# A nanobody against a bacterial Nif3-like protein

The target is a bacterial Nif3-like dinuclear metal center hexameric protein.

Target sequence: MSNVQQLLEQYVKAVRFPDVSGFEILELLDIRSSLALRESELDEAQQAQLEEADSLFLHHIPLLYERISTLGPLSELRRRAAVPCSHWWWYLEKLVLREPIKG

Starting nanobody, numbered sequentially like the target: QVQLQESGGGVVGPGGSLRLACAFSGRTRDILVMAWFRQTPGEERDFVAAINWSGDSTSYGDFVEGRFTITRDNAKNTVNLQMNFLKPEDTADYYCAALVLPRYSRITTYWGQGTQVTVSS

The predicted pose of the binder on its target:
Amino acid sequence: MSNVQQLLEQYVKAVRFPDVSGFEILELLDIRSSLALRESELDEAQQAQLEEADSLFLHHIPLLYERISTLGPLSELRRRAAVPCSHWWWYLEKLVLREPIKG
Amino acid sequence: QVQLQESGGGVVGPGGSLRLACAFSGRTRDILVMAWFRQTPGEERDFVAAINWSGDSTSYGDFVEGRFTITRDNAKNTVNLQMNFLKPEDTADYYCAALVLPRYSRITTYWGQGTQVTVSS
């Protein structure tokens, strides 16, 4: 089994079972970043799996953000990990929808 | 390379206390998060507690219910888990883990060998 297939399987499992610790969610973000660096290695079926998994990721953003925030401000974690700005999954605080609180 | 070694496990009666220590060494300046997990045979690892790199943010698994406290001791290069009011269901192998930023900006997870905690009824 190829290394990229193992990463994809890890990512798919993680987004299907997202009720985990912030520690594990940080690992998830790194796995997705590793997949992004190797996206050209994915065949058509694997790319479809990645797209489906990304949709599940987006559906779970409020939970993922809540849990990873227990580790500290996500912006500081991004800076320490030196992640590219194109890695949108690291920007959970910007993806979370917020309703204004009426006065 | 980061090396982790747990200690402090043992046998205790219900309601008792234990203090686990995880000594970390090697290229430790890049550690982002330290954590404790536990595992019983045939089960997946359960998250117990985590502490961030600065030591000012902590989190705990739901089952902890305020009974455990994770702390970092910079003088000894240890992460400690104070476990109070222990129950038989806390019986498990306890593992220390570290998320480390590798030289090329890829996070790597390191695990210790485990220390057994047994809470006898």

Every structure and binding effect here is computed rather than measured.

## A50->R and L101->R

By the model's reckoning, the variant with A50->R in CDR2 and L101->R in CDR3 binds far more weakly than the incumbent, our starting nanobody. Originally, A50 grazes target L71 and L101 rests against target A81. The candidate has no reliable pose. Long, charged side chains may suit these nonpolar neighbors poorly, but neither swap is tested alone.

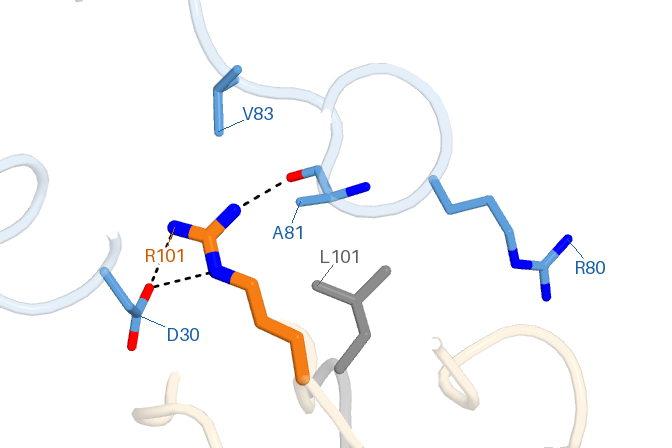
L101->R near target D30, R80, A81 and V83, with the old side chain gray, the new orange and target residues blue. Only one of the repeated predictions is pictured each time, with dashes for its possible hydrogen bonds; the description keeps to bonds found in a majority of the models.

## S57->D and L99->T

With S57->D in CDR2 and L99->T in CDR3, the binder is predicted to bind less readily. Position 57 trades a hydrogen bond to the target's T70 backbone for contact with L71 and G72. L99 spans target F23, L26 and E27, whereas the shorter threonine reaches only F23, plausibly leaving a gap. Binder I31 also loses its backbone hydrogen bond to target R80.

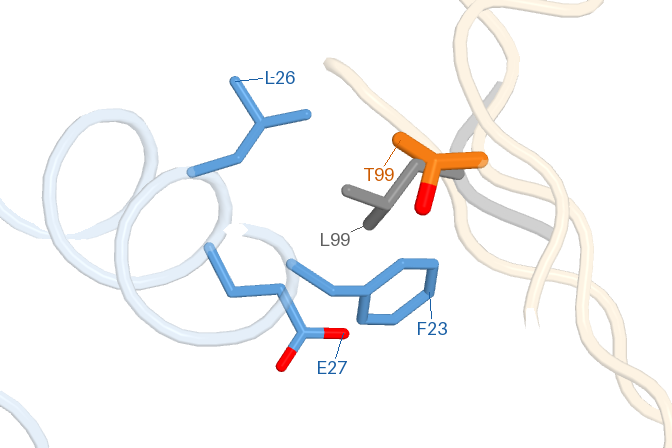
L99->T beside target F23, L26 and E27.

## V33->Y

For this binder, V33->Y in CDR1 greatly hinders predicted binding. Valine sits against target F23 and L71, and with tyrosine no dependable complex emerges. The likely reason is that a large ring cannot fit this hydrophobic space.

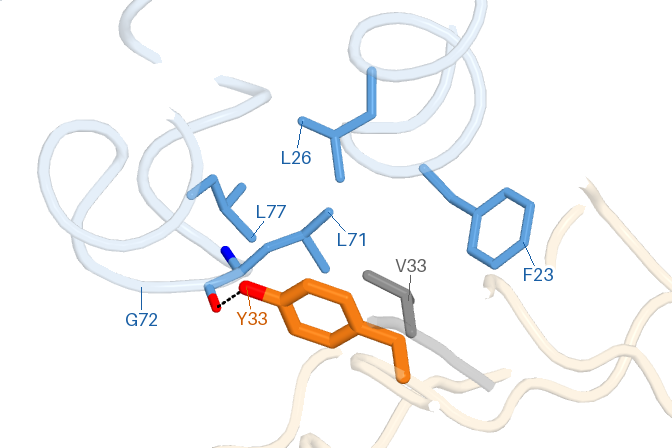
V33->Y among target F23, L26, L71, G72 and L77.

## T58->S and Y104->P

The model rates the variant with T58->S in CDR2 and Y104->P in CDR3 a stronger binder, so it becomes the incumbent. Position 58 only brushes target T70 before and after, and neither residue at 104 makes lasting contact. Elsewhere, binder S57 gains contact with target L71, while binder I107 leaves target L26. These contacts do not explain the gain.

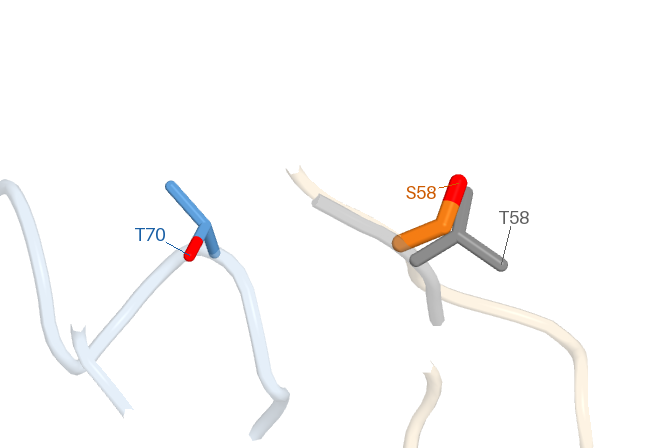
T58->S beside target T70.

## A97->L

Given A97->L in CDR3, the binder is expected to bind much less readily. Both alanine and leucine lie against target F23, but binder T109 now loses its contact with that ring. The larger side chain probably disturbs the close fit around F23.

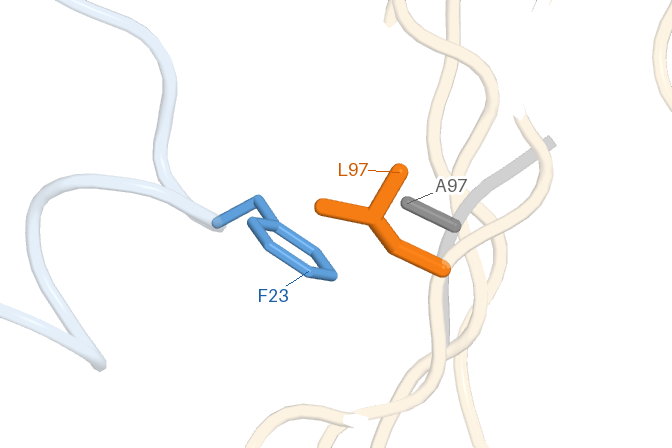
A97->L beside target F23.

## L32->F and R106->Y

Together, L32->F in CDR1 and R106->Y in CDR3 sharply hinder computed binding. L32 contacts target L77 and R80; phenylalanine contacts L26 and L77 instead. R106 makes a salt bridge with target D30 and a hydrogen bond to S34, while uncharged tyrosine merely skims D30. Binder S57 also leaves target L71. Losing the charge pair is a plausible cost, though the swaps cannot be separated.

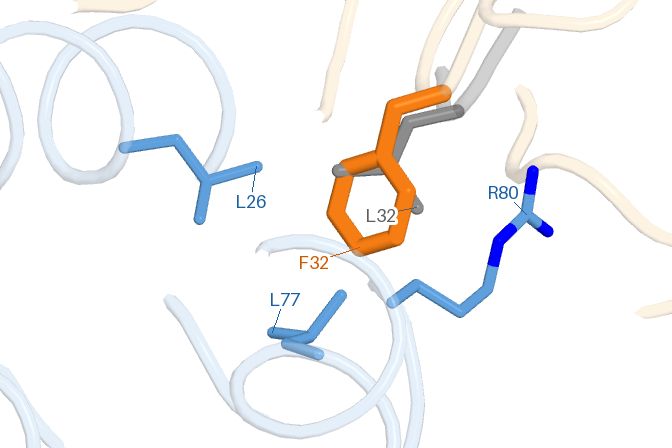
L32->F among target L26, L77 and R80.

## A50->V, N52->I and S58->R

By the model's estimate, the CDR2 variant A50->V, N52->I, S58->R is far weaker than the incumbent. N52 lies against target L71 and hydrogen-bonds to its backbone, which an isoleucine side chain cannot do. A50 and S58 only graze target L71 and T70, respectively. The candidate yields no trustworthy pose, so crowding of this loop is only a guess.

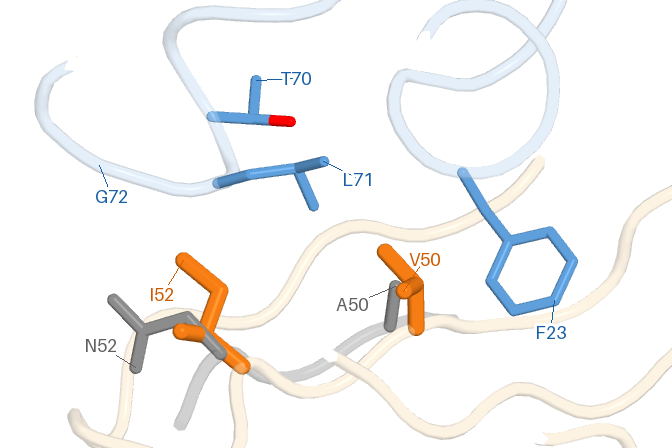
N52->I and A50->V near target F23, T70, L71 and G72.

## P102->R

With P102->R in CDR3, the binder is predicted to bind more readily, and this candidate takes over as incumbent. Neither residue holds a steady target contact. Binder I107 regains target L26, while binder L32 loses target L77 and binder W53 loses target E76 and L77. The benefit may be indirect, perhaps through loop shape or charge.

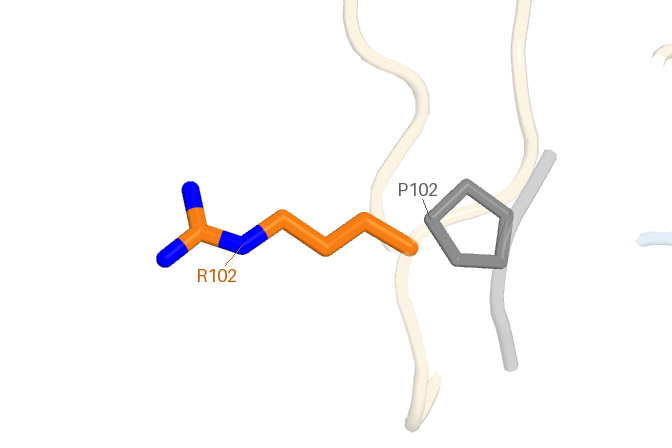
P102->R, with no target residue close enough to draw.

## V33->F, L101->W and P104->W

For this binder, V33->F in CDR1 with L101->W and P104->W in CDR3 severely hinders predicted binding. Three aromatic rings replace a valine against target F23 and L71, a leucine against target A81 and a proline without stable contact. No credible pose results. The outcome echoes tyrosine at 33, although the tryptophans may contribute.

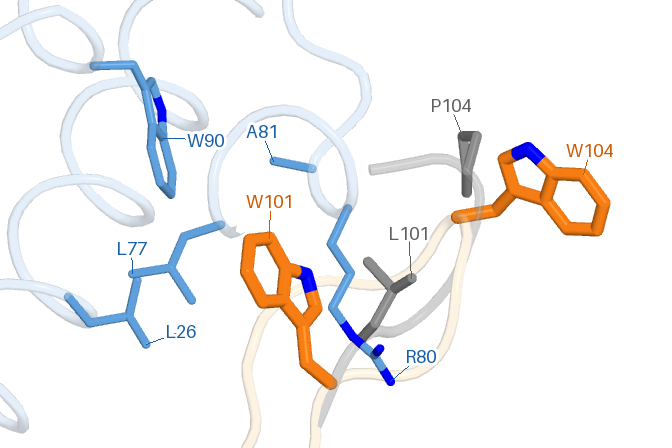
L101->W and P104->W near target L26, L77, R80, A81 and W90.

## A97->L on the current incumbent

By the model's reckoning, the A97->L variant is again weaker than the incumbent. Leucine keeps alanine's contact with target F23, but this time binder I107 loses target L26. Two losses on different backgrounds suggest that position 97 has little room to spare.

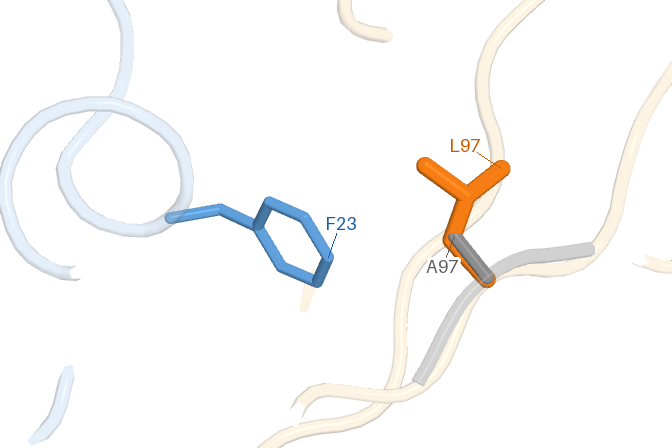
A97->L next to target F23.

## R29->Q and L101->Q

Carrying R29->Q in CDR1 and L101->Q in CDR3, the binder is expected to bind about as before, so the incumbent stays. Position 29 loses a glancing contact with target R80, and glutamine at 101 meets target A81 as leucine does. Binder W53 regains target E76 and L77, while binder I107 loses target L26. Position 101 apparently tolerates an uncharged polar side chain.

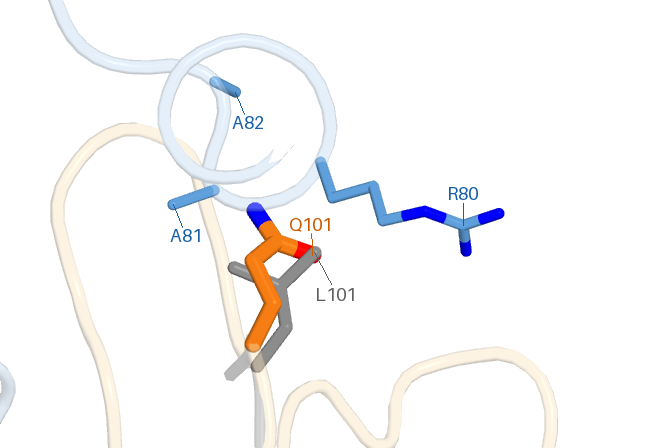
L101->Q beside target R80, A81 and A82.

## S105->G and I107->L

In CDR3, S105->G with I107->L helps predicted binding, and both swaps carry forward. Serine only brushes target D30, A81, A82 and P84, whereas glycine makes backbone-to-backbone hydrogen bonds with A81 and A82. Having no side chain probably lets it approach more closely.

Leucine at 107 retains the contacts with target D30 and W90 and the backbone hydrogen bond to D30, but not the contact with L26. Binder L32 and L99 also lose target R80 and E27, respectively. The new hydrogen bonds are an appealing explanation, but glycine is not tested alone.

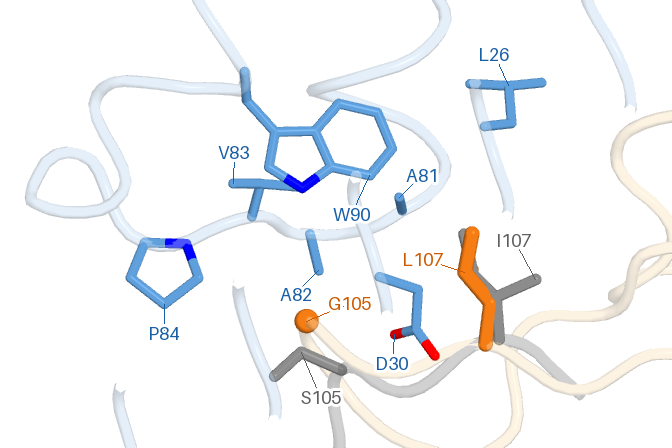
I107->L and S105->G among target L26, D30, A81, A82, V83, P84 and W90.

## S57->D and T109->R

The model finds the variant with S57->D in CDR2 and T109->R in CDR3 about as good a binder as the incumbent, which remains. Aspartate keeps contact with target L71 and adds G72. Arginine stays against target F23 and replaces a hydrogen bond to E27 with a salt bridge. Binder V33 and L99 gain target L26 and E27, respectively. Aspartate's apparent tolerance here casts suspicion on L99->T in the earlier pair, though T109->R could be masking a cost.

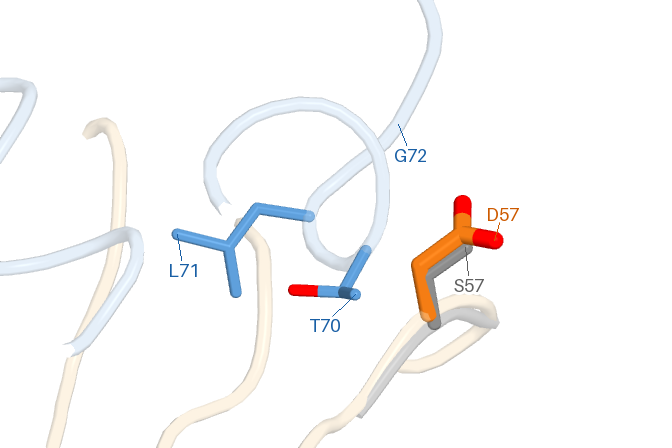
S57->D beside target T70, L71 and G72.

## L32->Y, S58->R and G105->E

With L32->Y in CDR1, S58->R in CDR2 and G105->E in CDR3, the binder is predicted to bind far less readily. Leucine at 32 rests on target A81; tyrosine hydrogen-bonds to that residue's backbone and contacts R80. Position 58 still just grazes target T70. Glutamate at 105 loses both backbone hydrogen bonds and only skims target D30, A81, A82 and V83. Its bulk, and its charge near acidic D30, may keep the loop from settling.

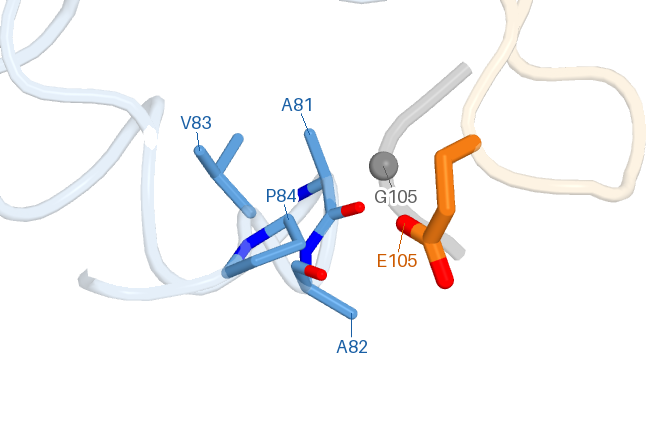
G105->E near target A81, A82, V83 and P84.

## A35->D, W53->Y and S58->Q

For this binder, A35->D in CDR1 with W53->Y and S58->Q in CDR2 greatly hinders modelled binding. The nanobody docks differently. Position 35 leaves target F23 for a salt bridge with K94. Position 53 loses target E76, L77 and R80, and position 58 brushes target L97 instead of T70. Burying a carboxylate against F23 would be costly, which could explain the move.

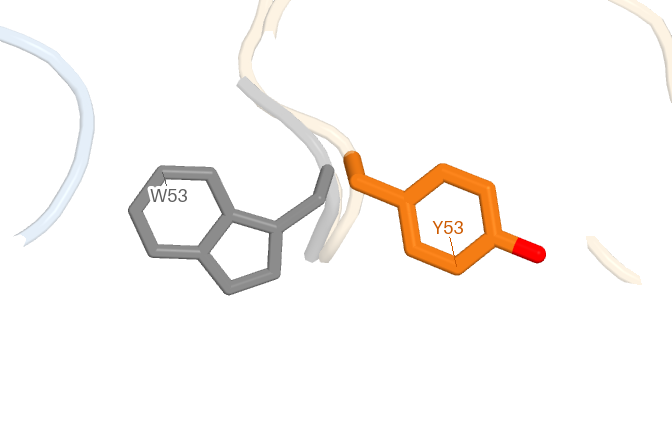
W53->Y with the old binder laid onto the new pose and no target residue close enough to draw.

## N52->A and R106->K

By the model's estimate, the variant with N52->A in CDR2 and R106->K in CDR3 roughly matches the incumbent and is not kept. Alanine gives up the hydrogen bond to the target's L71 backbone, so that bond seems dispensable. Lysine, also positive, preserves the salt bridge to target D30 and the hydrogen bond to S34. Binder L32 and L107 gain target R80 and A81, respectively.

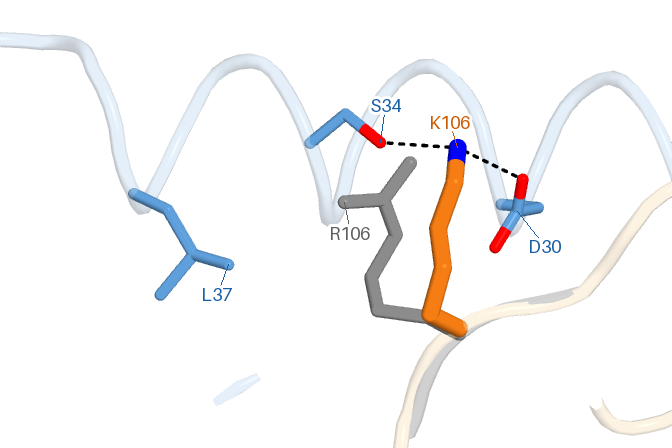
R106->K beside target D30, S34 and L37.

## L101->P, R103->G and P104->R

With L101->P, R103->G and P104->R in CDR3, the binder is predicted to bind more readily and becomes the incumbent. Proline at 101 keeps target A81 and adds R80. Position 103 goes from no steady contact to grazing target A81 and A82. Position 104, which only brushed that pair, now lies against target L37 and P84 and hydrogen-bonds to A82, backbone to backbone.

Binder G105 loses its bond to target A82, and binder R106 its bonds to target D30 and S34. Meanwhile, binder L32 gains target L77 and R80, and framework E44 forms a salt bridge with target K13. Relocating proline and adding glycine probably reshapes the loop, so credit belongs to the set.

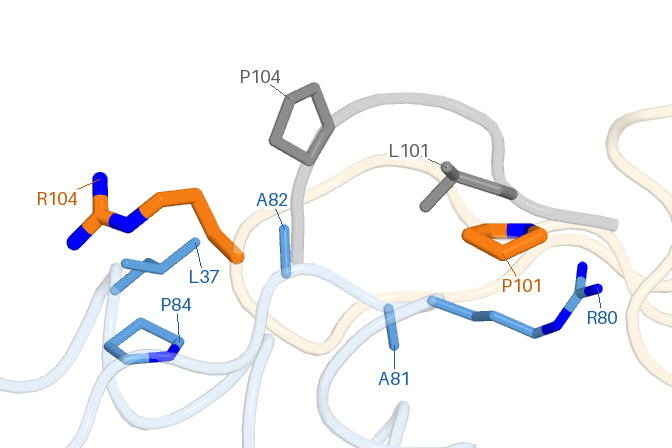
P104->R and L101->P near target L37, R80, A81, A82 and P84, with the old binder laid onto the new pose.

## What this target wants from a binder

That last candidate is the best overall, with a confidently modelled interface and far better predicted binding than the start. Its net swaps are T58->S, L101->P, P102->R, R103->G, Y104->R, S105->G and I107->L.

Final sequence: QVQLQESGGGVVGPGGSLRLACAFSGRTRDILVMAWFRQTPGEERDFVAAINWSGDSSSYGDFVEGRFTITRDNAKNTVNLQMNFLKPEDTADYYCAALVPRGRGRLTTYWGQGTQVTVSS

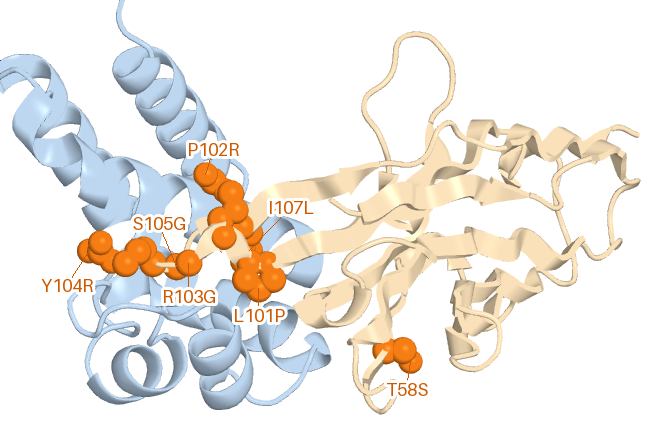
The final complex, with the target pale blue, the binder pale orange and side chains that differ from the start as orange spheres.

The predictions favor a snug, largely nonpolar surround for target F23, supplied by binder V33, A35, F37, A97, L99 and T109. Positions 33, 35 and 97 appear to need compact side chains, and 99 the reach of leucine. Binder L32 and W53 cover target R80, while L107 meets target L26, D30 and W90.

They also favor a CDR3 whose backbone hydrogen-bonds to target A81 and A82, here through G105 and R104, with P101 alongside. A positive side chain near target D30 seems useful: R106 supplies it for most of the series, and R102 in the final design.

The clearest swaps to avoid are tyrosine at 33 and leucine at 97, each predicted to weaken binding on its own. Acids at 35 or 105 and aromatics at 32 or 106 also look unfavorable, although that evidence comes only from combined swaps.